A tryptophan sits on a strand of this target, a MoaD/ThiS family protein from Nonomuraea africana. It shares a nonpolar surface with leucines and prolines, and charged side chains lie nearby.

The target sequence is: MNEAPRSRPPGEQAFTRNIFVNEPAQWNGIDCEVAMSTGKVRYWAAAKEAAGVAEEIFEADTLGDLMTKITADRDELARVVRRSSFLVNGDPVGKREHSAVSLPEGAVVEILPPFAGG

The starting minibinder, 76 residues long, is: DMYEDMLEIARMAGAEKLFKRFVRLARRGLSEKQYDELVEELYDVLPDDPVEYKEIIVRLLKRFIERVEEKRRANQ

Co-folded model of the target and the binder:
């Protein structure tokens, strides 16, 4: 059986089956033990370039915690984020302390660096 | 001035009518203090590249119109 048909391996299915099917068996019954919020951060413009991705999943309970996590070992992203505005589920954060901004489960955080004006 | 800067951003994003609606509703429905605070909040967050951020500018303006209604109702 050394000439397996080149028939398209279920690459998509194999990938999917590998990353998700094996893990649910371990964790389906314990969700209540882990209470940290999960959400999505979306990077715009220079933040997207600095992060290398347009968006990523995060686990964090506050905006401050999120900022610490996404800028760890990412010096260029840290510089961009420091100059940026933020939306949490479409609402501006404004001048609030980031550690006081709670992130609800499923939050979408958007990072909007300034472009023009100097 | 903040108004003219935001008007130009909205104009370039194709959202001039939406911005003018926001300003009109806020001026009619809010105290001067509430109006000044809300307009400054919008100015501080509004992206200044309307081409790249057109979708966000439209969403922010719509959300701020909703916030005018929320504040007006809270005043009653």
């Amino acid at each position: 059986m050394n000439e397996a048909p080149r028939s398209r391996p279920p690459g998509e299915q194999a990938f999917t089956r590998n990353i998700f099917v094996n893990e649910p068996a371990q964790w389906n019954g314990i969700d209540c033990e882990v209470a940290m919020s999960t959400g999505k951060v979306r990077y715009w413009a220079a933040a997207k370039e600095a992060a290398g991705v347009a968006e990523e999943i995060f686990e964090a309970d506050t905006l401050g915690d999120l900022m610490t996590k996404i800028t760890a070992d990412r010096d260029e992203l840290a510089r961009v984020v420091r100059r940026s505005s933020f939306l949490v589920n479409g609402d501006p954060v404004g001048k609030r302390e980031h550690s006081a901004v709670s992130l609800p489960e499923g939050a979408v955080v958007e990072i909007l660096p300034p472009f023009a004006g100097g | 001035d903040m108004y003219e800067d935001m008007l130009e951003i909205a104009r370039m994003a194709g959202a001039e009518k939406l911005f003018k609606r926001f300003v009109r509703l806020a001026r009619r429905g809010l105290s001067e203090k509430q109006y000044d605070e809300l307009v400054e909040e919008l100015y501080d967050v509004l992206p200044d590249d309307p081409v790249e951020y057109k979708e966000i500018i439209v969403r922010l303006l719509k959300r701020f119109i909703e916030r005018v209604e929320e504040k007006r109702r809270a005043n009653q």

The binder's helix 4 lays Y53 and I56 against that tryptophan, W44, and the target's L112. Further along, binder L60 meets target L87 and binder F64 meets target P92. Helix 3 and the connecting loop supply further contacts.

Each design is made from the best so far, called the template, and compared with it. The structures are modeled rather than measured, so read every effect on binding as a prediction.

## Design 1: position 56

Changing I to V at position 56 leaves predicted binding essentially unchanged. Valine, a carbon shorter, still reaches the target's W44 but loses L112, suggesting that this contact is dispensable here. The template keeps isoleucine.

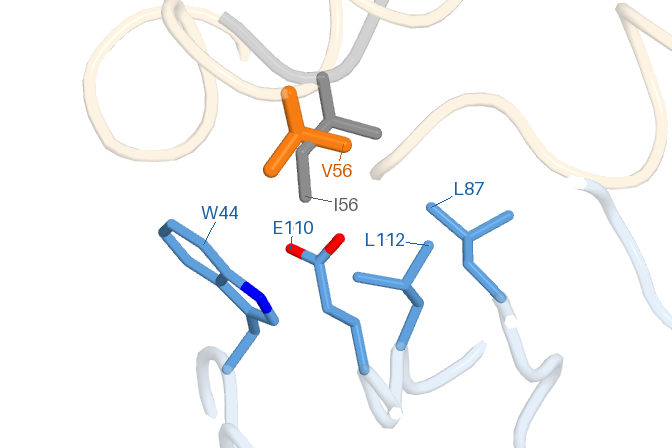
I to V at position 56, with the old side chain gray, the new one orange, and target W44, L87, E110 and L112 blue. Dashes in these pictures mark polar contacts in a single prediction; the text goes by what most predictions agree on, which may be fewer bonds.

## Design 2: position 53

With Y to R at position 53, predicted binding is reduced. Tyrosine rests against target W44 and L112 and hydrogen bonds to the P113 backbone. A flexible, charged arginine probably suits this nonpolar patch poorly, though the variant cannot be placed reliably.

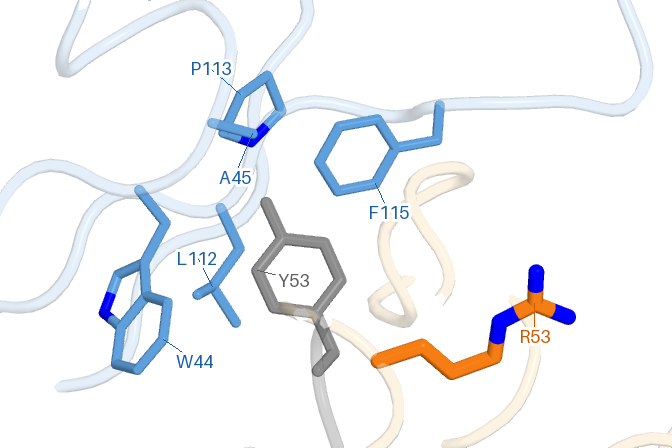
Y to R at position 53, overlaid on the template's pose near target W44, L112 and P113.

## Design 3: positions 45 and 60

Pairing V to Y at position 45 with L to Y at position 60 reduces predicted binding. The original side chains, on helices 3 and 4, touch target P92 and L87 respectively. Tyrosines may be too bulky there, but the new arrangement is uncertain and either could be responsible.

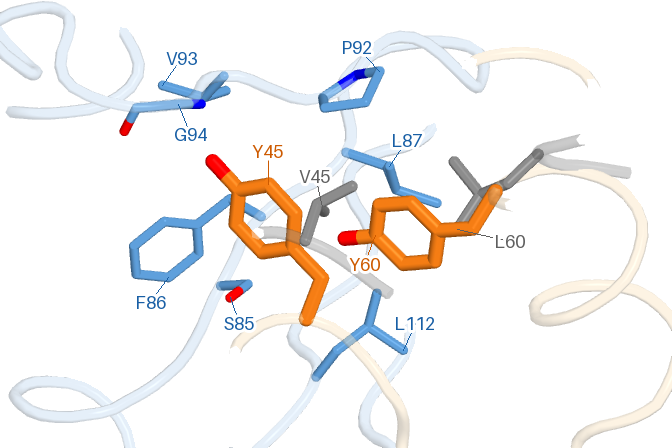
V to Y at position 45 and L to Y at position 60, near target L87 and P92.

## Design 4: positions 52 and 53

This design changes E to L at position 52 and Y to H at position 53, and predicted binding is reduced. Binder E52 only grazes target A45 in the template. Histidine may cover target W44 and L112 less well than tyrosine, but no dependable pose supports that guess.

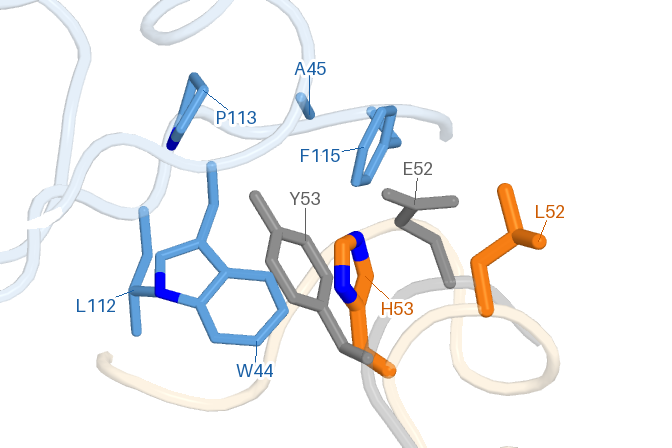
E to L at position 52 and Y to H at position 53, overlaid near target W44, A45 and L112.

## Design 5: positions 49 and 64

D to R at position 49, together with F to Q at position 64, reduces predicted binding. The loop aspartate lies against target F115, and the phenylalanine against P92. Aromatic rings pack well on proline, so polar glutamine is a plausible cost, although the new contacts are unclear.

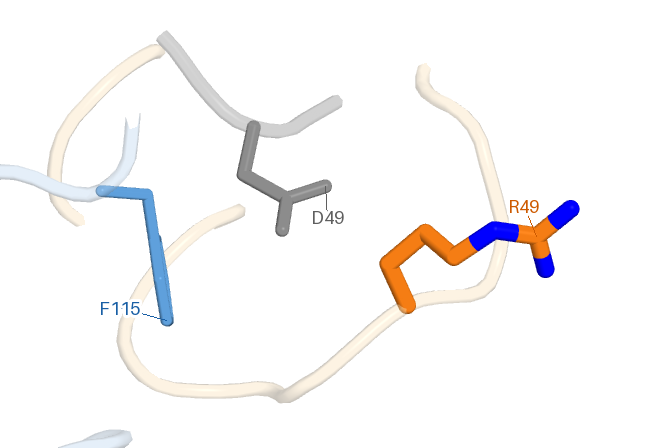
D to R at position 49, overlaid on the template's pose beside target F115.

## Design 6: positions 40 and 49

After E to K at position 40 and D to N at position 49, predicted binding is about the same. Position 40, on helix 3, makes no lasting target contact with either charge. Neutral asparagine touches target F115 more lightly than aspartate does. Neither change is kept.

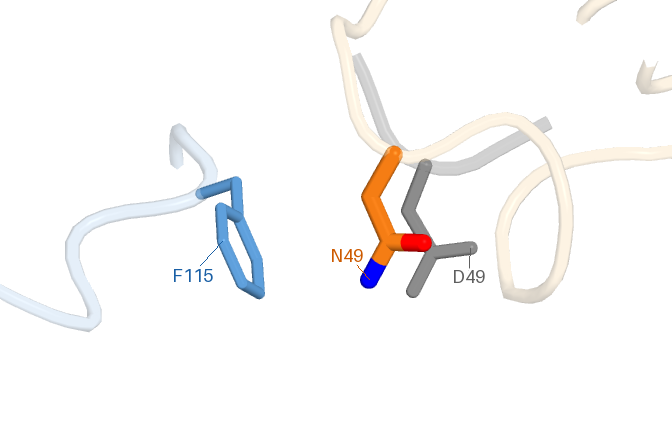
D to N at position 49, beside target F115.

## Design 7: positions 41 and 64

Combining E to Y at position 41 with F to M at position 64 gives reduced predicted binding. Both original residues meet target P92, the glutamate only faintly. Methionine is nonpolar but lacks a flat ring, which may matter, though the variant's placement is unresolved.

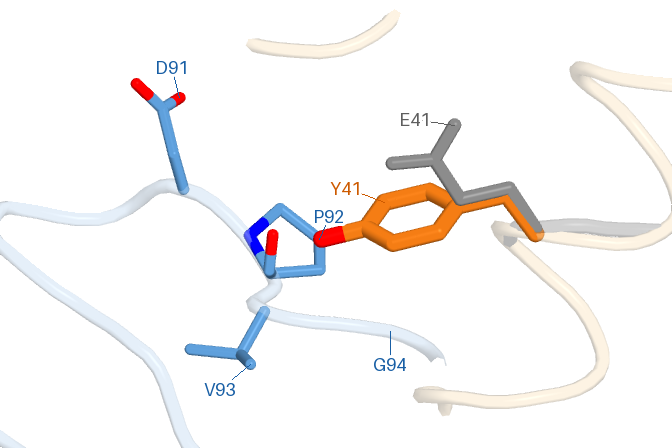
E to Y at position 41, overlaid near target D91 and P92.

## Design 8: positions 49 and 53

With D to E at position 49 and Y to K at position 53, predicted binding is reduced, and no reliable pose emerges. Glutamate simply lengthens the acid beside target F115. Lysine removes the ring that covers target W44 and L112, making it the likelier cause.

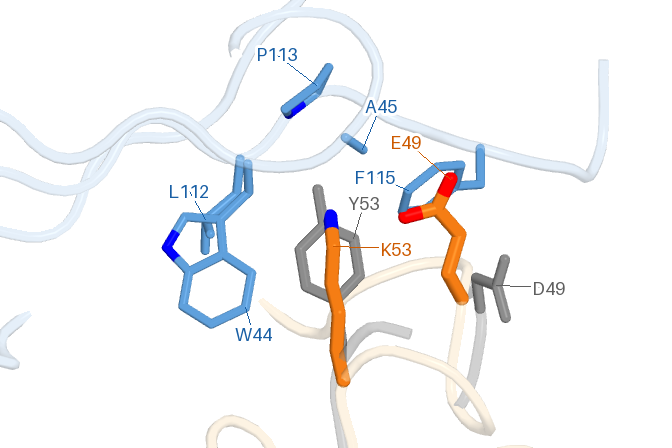
D to E at position 49 and Y to K at position 53, overlaid near target W44, L112 and F115.

## Design 9: position 47

Changing P to K at position 47 improves predicted binding. Neither residue holds a contact with the target, so direct interactions do not explain the gain. The binder does shift, perhaps because removing proline frees the loop's backbone. This becomes the template.

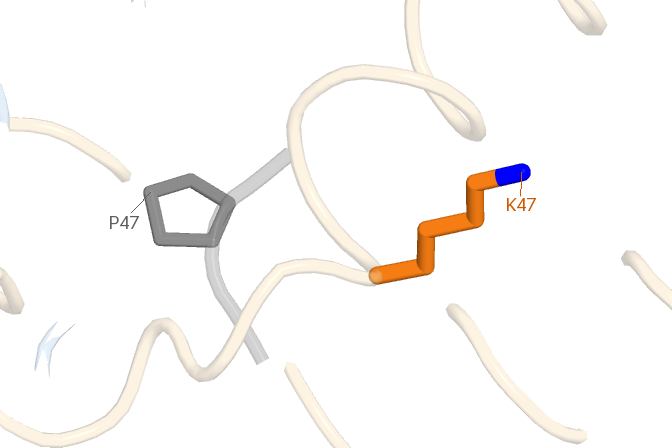
P to K at position 47, with the old binder overlaid on the new pose.

## Design 10: positions 55 and 59

E to L at position 55 and R to F at position 59 greatly reduce predicted binding. Binder E55 only brushes target W44, while R59 forms a salt bridge with target E110 despite the target's positive R42 nearby. The new pose is uncertain, but phenylalanine cannot make that bridge, a likely cost.

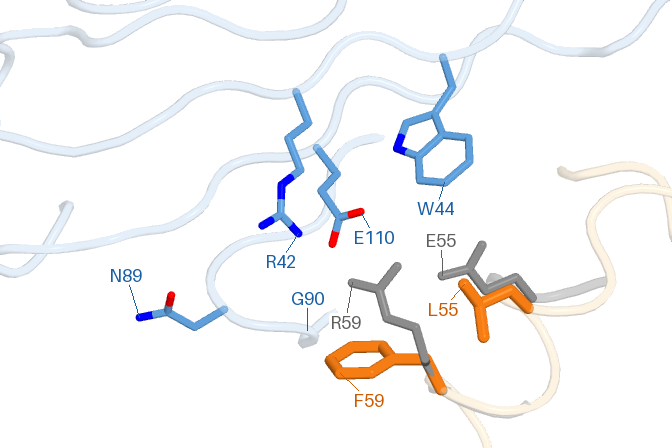
E to L at position 55 and R to F at position 59, overlaid near target R42, W44 and E110.

## Design 11: positions 49 and 52

When D to V at position 49 joins E to L at position 52, predicted binding is sharply reduced. Both acids lie against target F115 in the template. Nonpolar replacements might seem natural beside that ring, yet the variant finds no convincing placement, and the contacts do not say why.

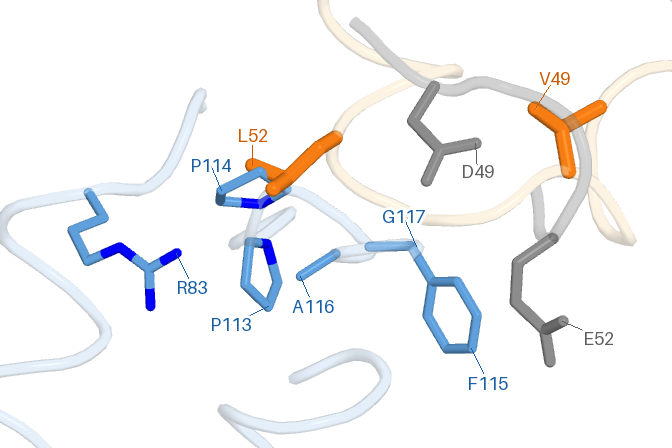
D to V at position 49 and E to L at position 52, overlaid near target P114 and F115.

## Design 12: positions 48 and 49

With D to N at position 48 and D to K at position 49, predicted binding is improved. Position 48 trades a faint touch on target S85 for a hydrogen bond between its backbone and that of F115. Lysine leaves F115 to hydrogen bond with S85 and lie along target L112, P113 and P114, which suits its polar tip and nonpolar stem. Both changes enter the template.

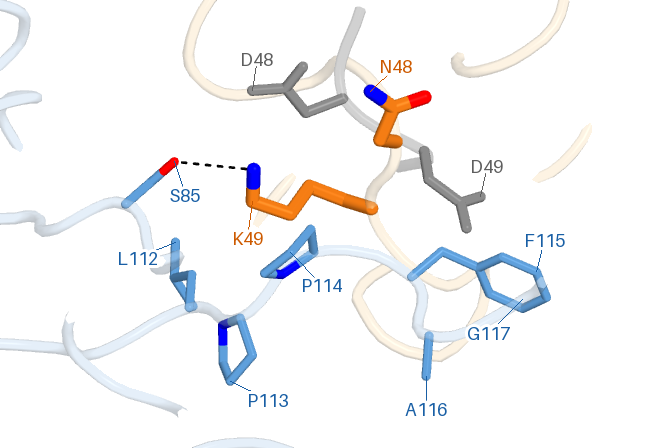
D to N at position 48 and D to K at position 49, near target S85 and L112 through F115.

## Design 13: positions 41 and 48

E to A at position 41, with N to F at position 48, strongly reduces predicted binding. The backbone bond to target F115 survives, but the binder shifts, moving position 41 from target P92 to F20. Binder L38, V45 and R63 gain contacts with target F20, L87 and N89 respectively, apparently in a less favorable arrangement.

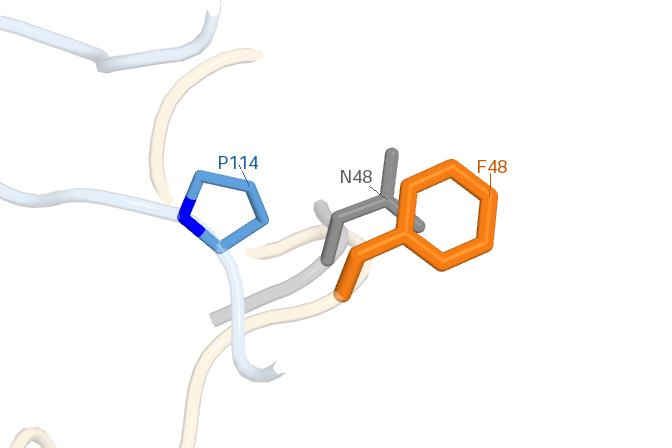
N to F at position 48 near target P114, with the old binder overlaid on the new pose.

## Design 14: positions 49 and 64

After K to Y at position 49 and F to Y at position 64, predicted binding is much reduced. A ring may not fit where lysine reaches target S85, or the added hydroxyl may sit badly near target P92. Without a trustworthy pose, both remain guesses.

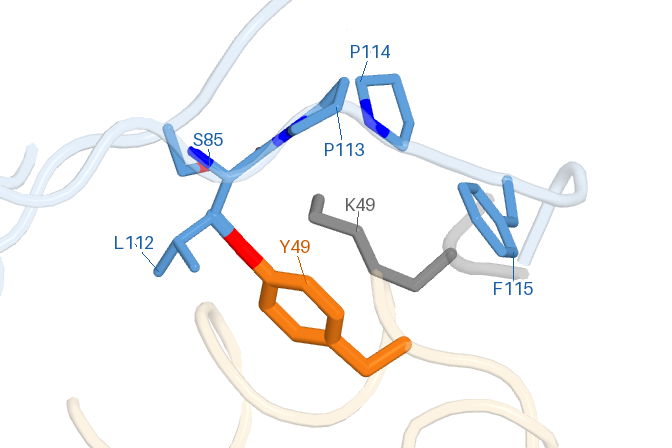
K to Y at position 49, near target S85, L112 and P114.

## Design 15: positions 49 and 69

K to P at position 49 and E to K at position 69 improve predicted binding. Proline gives up lysine's contacts and just skims target F115, while position 69 stays off the interface. However, binder N48 gains a hydrogen bond to the F115 backbone, and binder E52 now meets target W44 and forms a salt bridge with target K48. Proline may shape the loop to position these neighbors. Both changes carry forward.

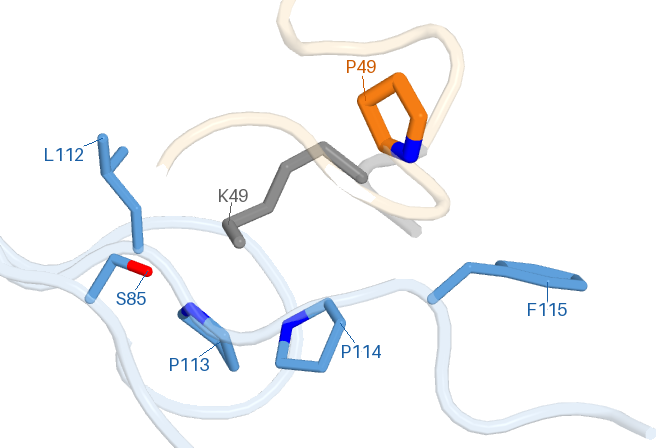
K to P at position 49, near target S85, P114 and F115.

## Design 16: positions 2 and 36

With M to L at position 2 and D to K at position 36, predicted binding is improved. These sites, on helices 1 and 3, have no persistent target contact before or after. Binder P50 newly touches target A45, but any link is indirect. The template takes both changes.

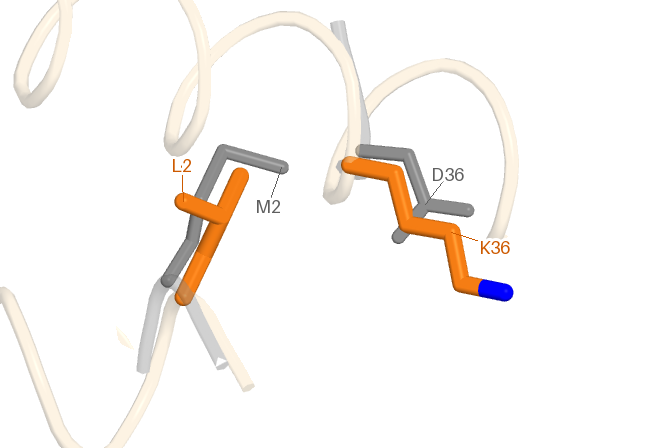
M to L at position 2 and D to K at position 36.

## Design 17: positions 40 and 52

E to Q at position 40 and E to R at position 52 greatly reduce predicted binding. Position 40 remains off the interface. Binder E52 nestles against target W44 and A45, hydrogen bonds to the A45 backbone and pairs with target K48. Arginine, probably repelled by that lysine, lies against target F115 instead. Binder D44, N48 and P50 lose contacts, and gains at P49, V51 and Y53 do not compensate.

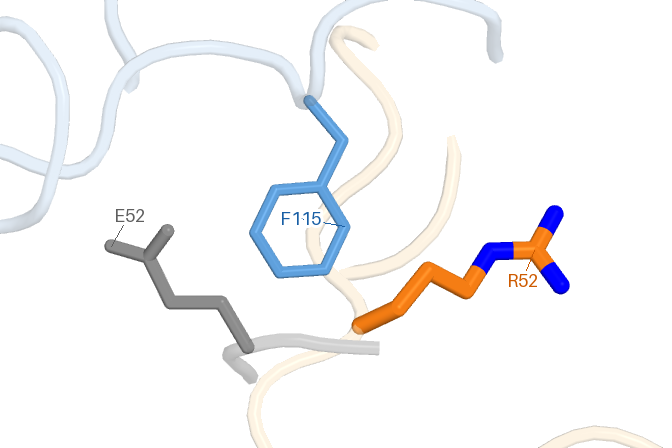
E to R at position 52 beside target F115, with the old binder overlaid on the new pose.

## Design 18: positions 11 and 47

Following R to K at position 11 and K to I at position 47, predicted binding is sharply reduced. Position 11 has no stable target contact, and isoleucine loses only a glancing touch on target P114. Yet binder D44 loses its backbone hydrogen bond to target S85, and target A45 loses its packing with P50 and hydrogen bond with E52. Branched isoleucine may distort the loop.

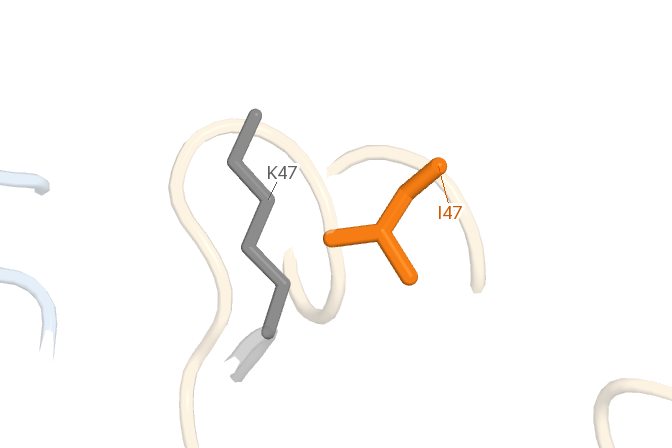
K to I at position 47 in the binder's loop.

## What the target wants

Design 16 is the best overall, with predicted binding greatly improved over the start. It carries L2, K36, K47, N48, P49 and K69.

Its sequence is: DLYEDMLEIARMAGAEKLFKRFVRLARRGLSEKQYKELVEELYDVLKNPPVEYKEIIVRLLKRFIERVKEKRRANQ

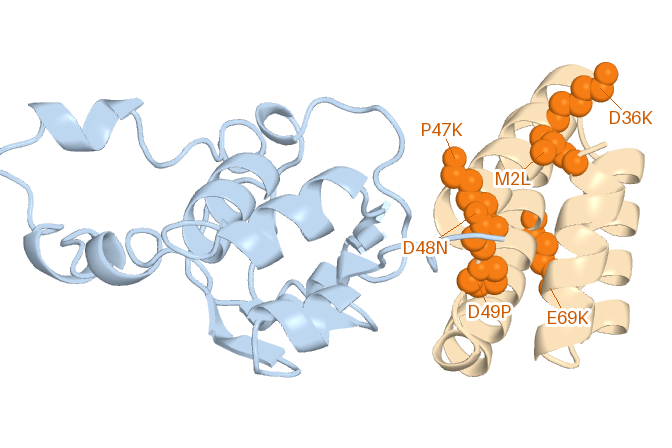
The final complex, with the target pale blue, the binder pale orange and side chains that differ from the start as orange spheres.

The predictions favor a nonpolar core on the binder's helix 4. That means tyrosine at 53 over target W44 and L112, isoleucine or valine at 56, leucine at 60 on target L87, and phenylalanine at 64, which joins binder E41 and V45 around target P92. Complementary charges flank this core, with binder E52, R59 and R63 facing target K48, E110 and D91, although R63 itself is never varied.

In the binder's loop, the favored combination is K47, N48 and P49, with backbone hydrogen bonds from binder D44 and N48 to target S85 and F115. Loop shape seems to matter even where side chains hardly meet the target.

The predictions argue against replacing binder Y53. With less certainty, because the changes come in pairs, they also disfavor losing the charges at 52 and 59, replacing F64, putting isoleucine at 47, or adding aromatic bulk at 41, 45, 48, 49 and 60.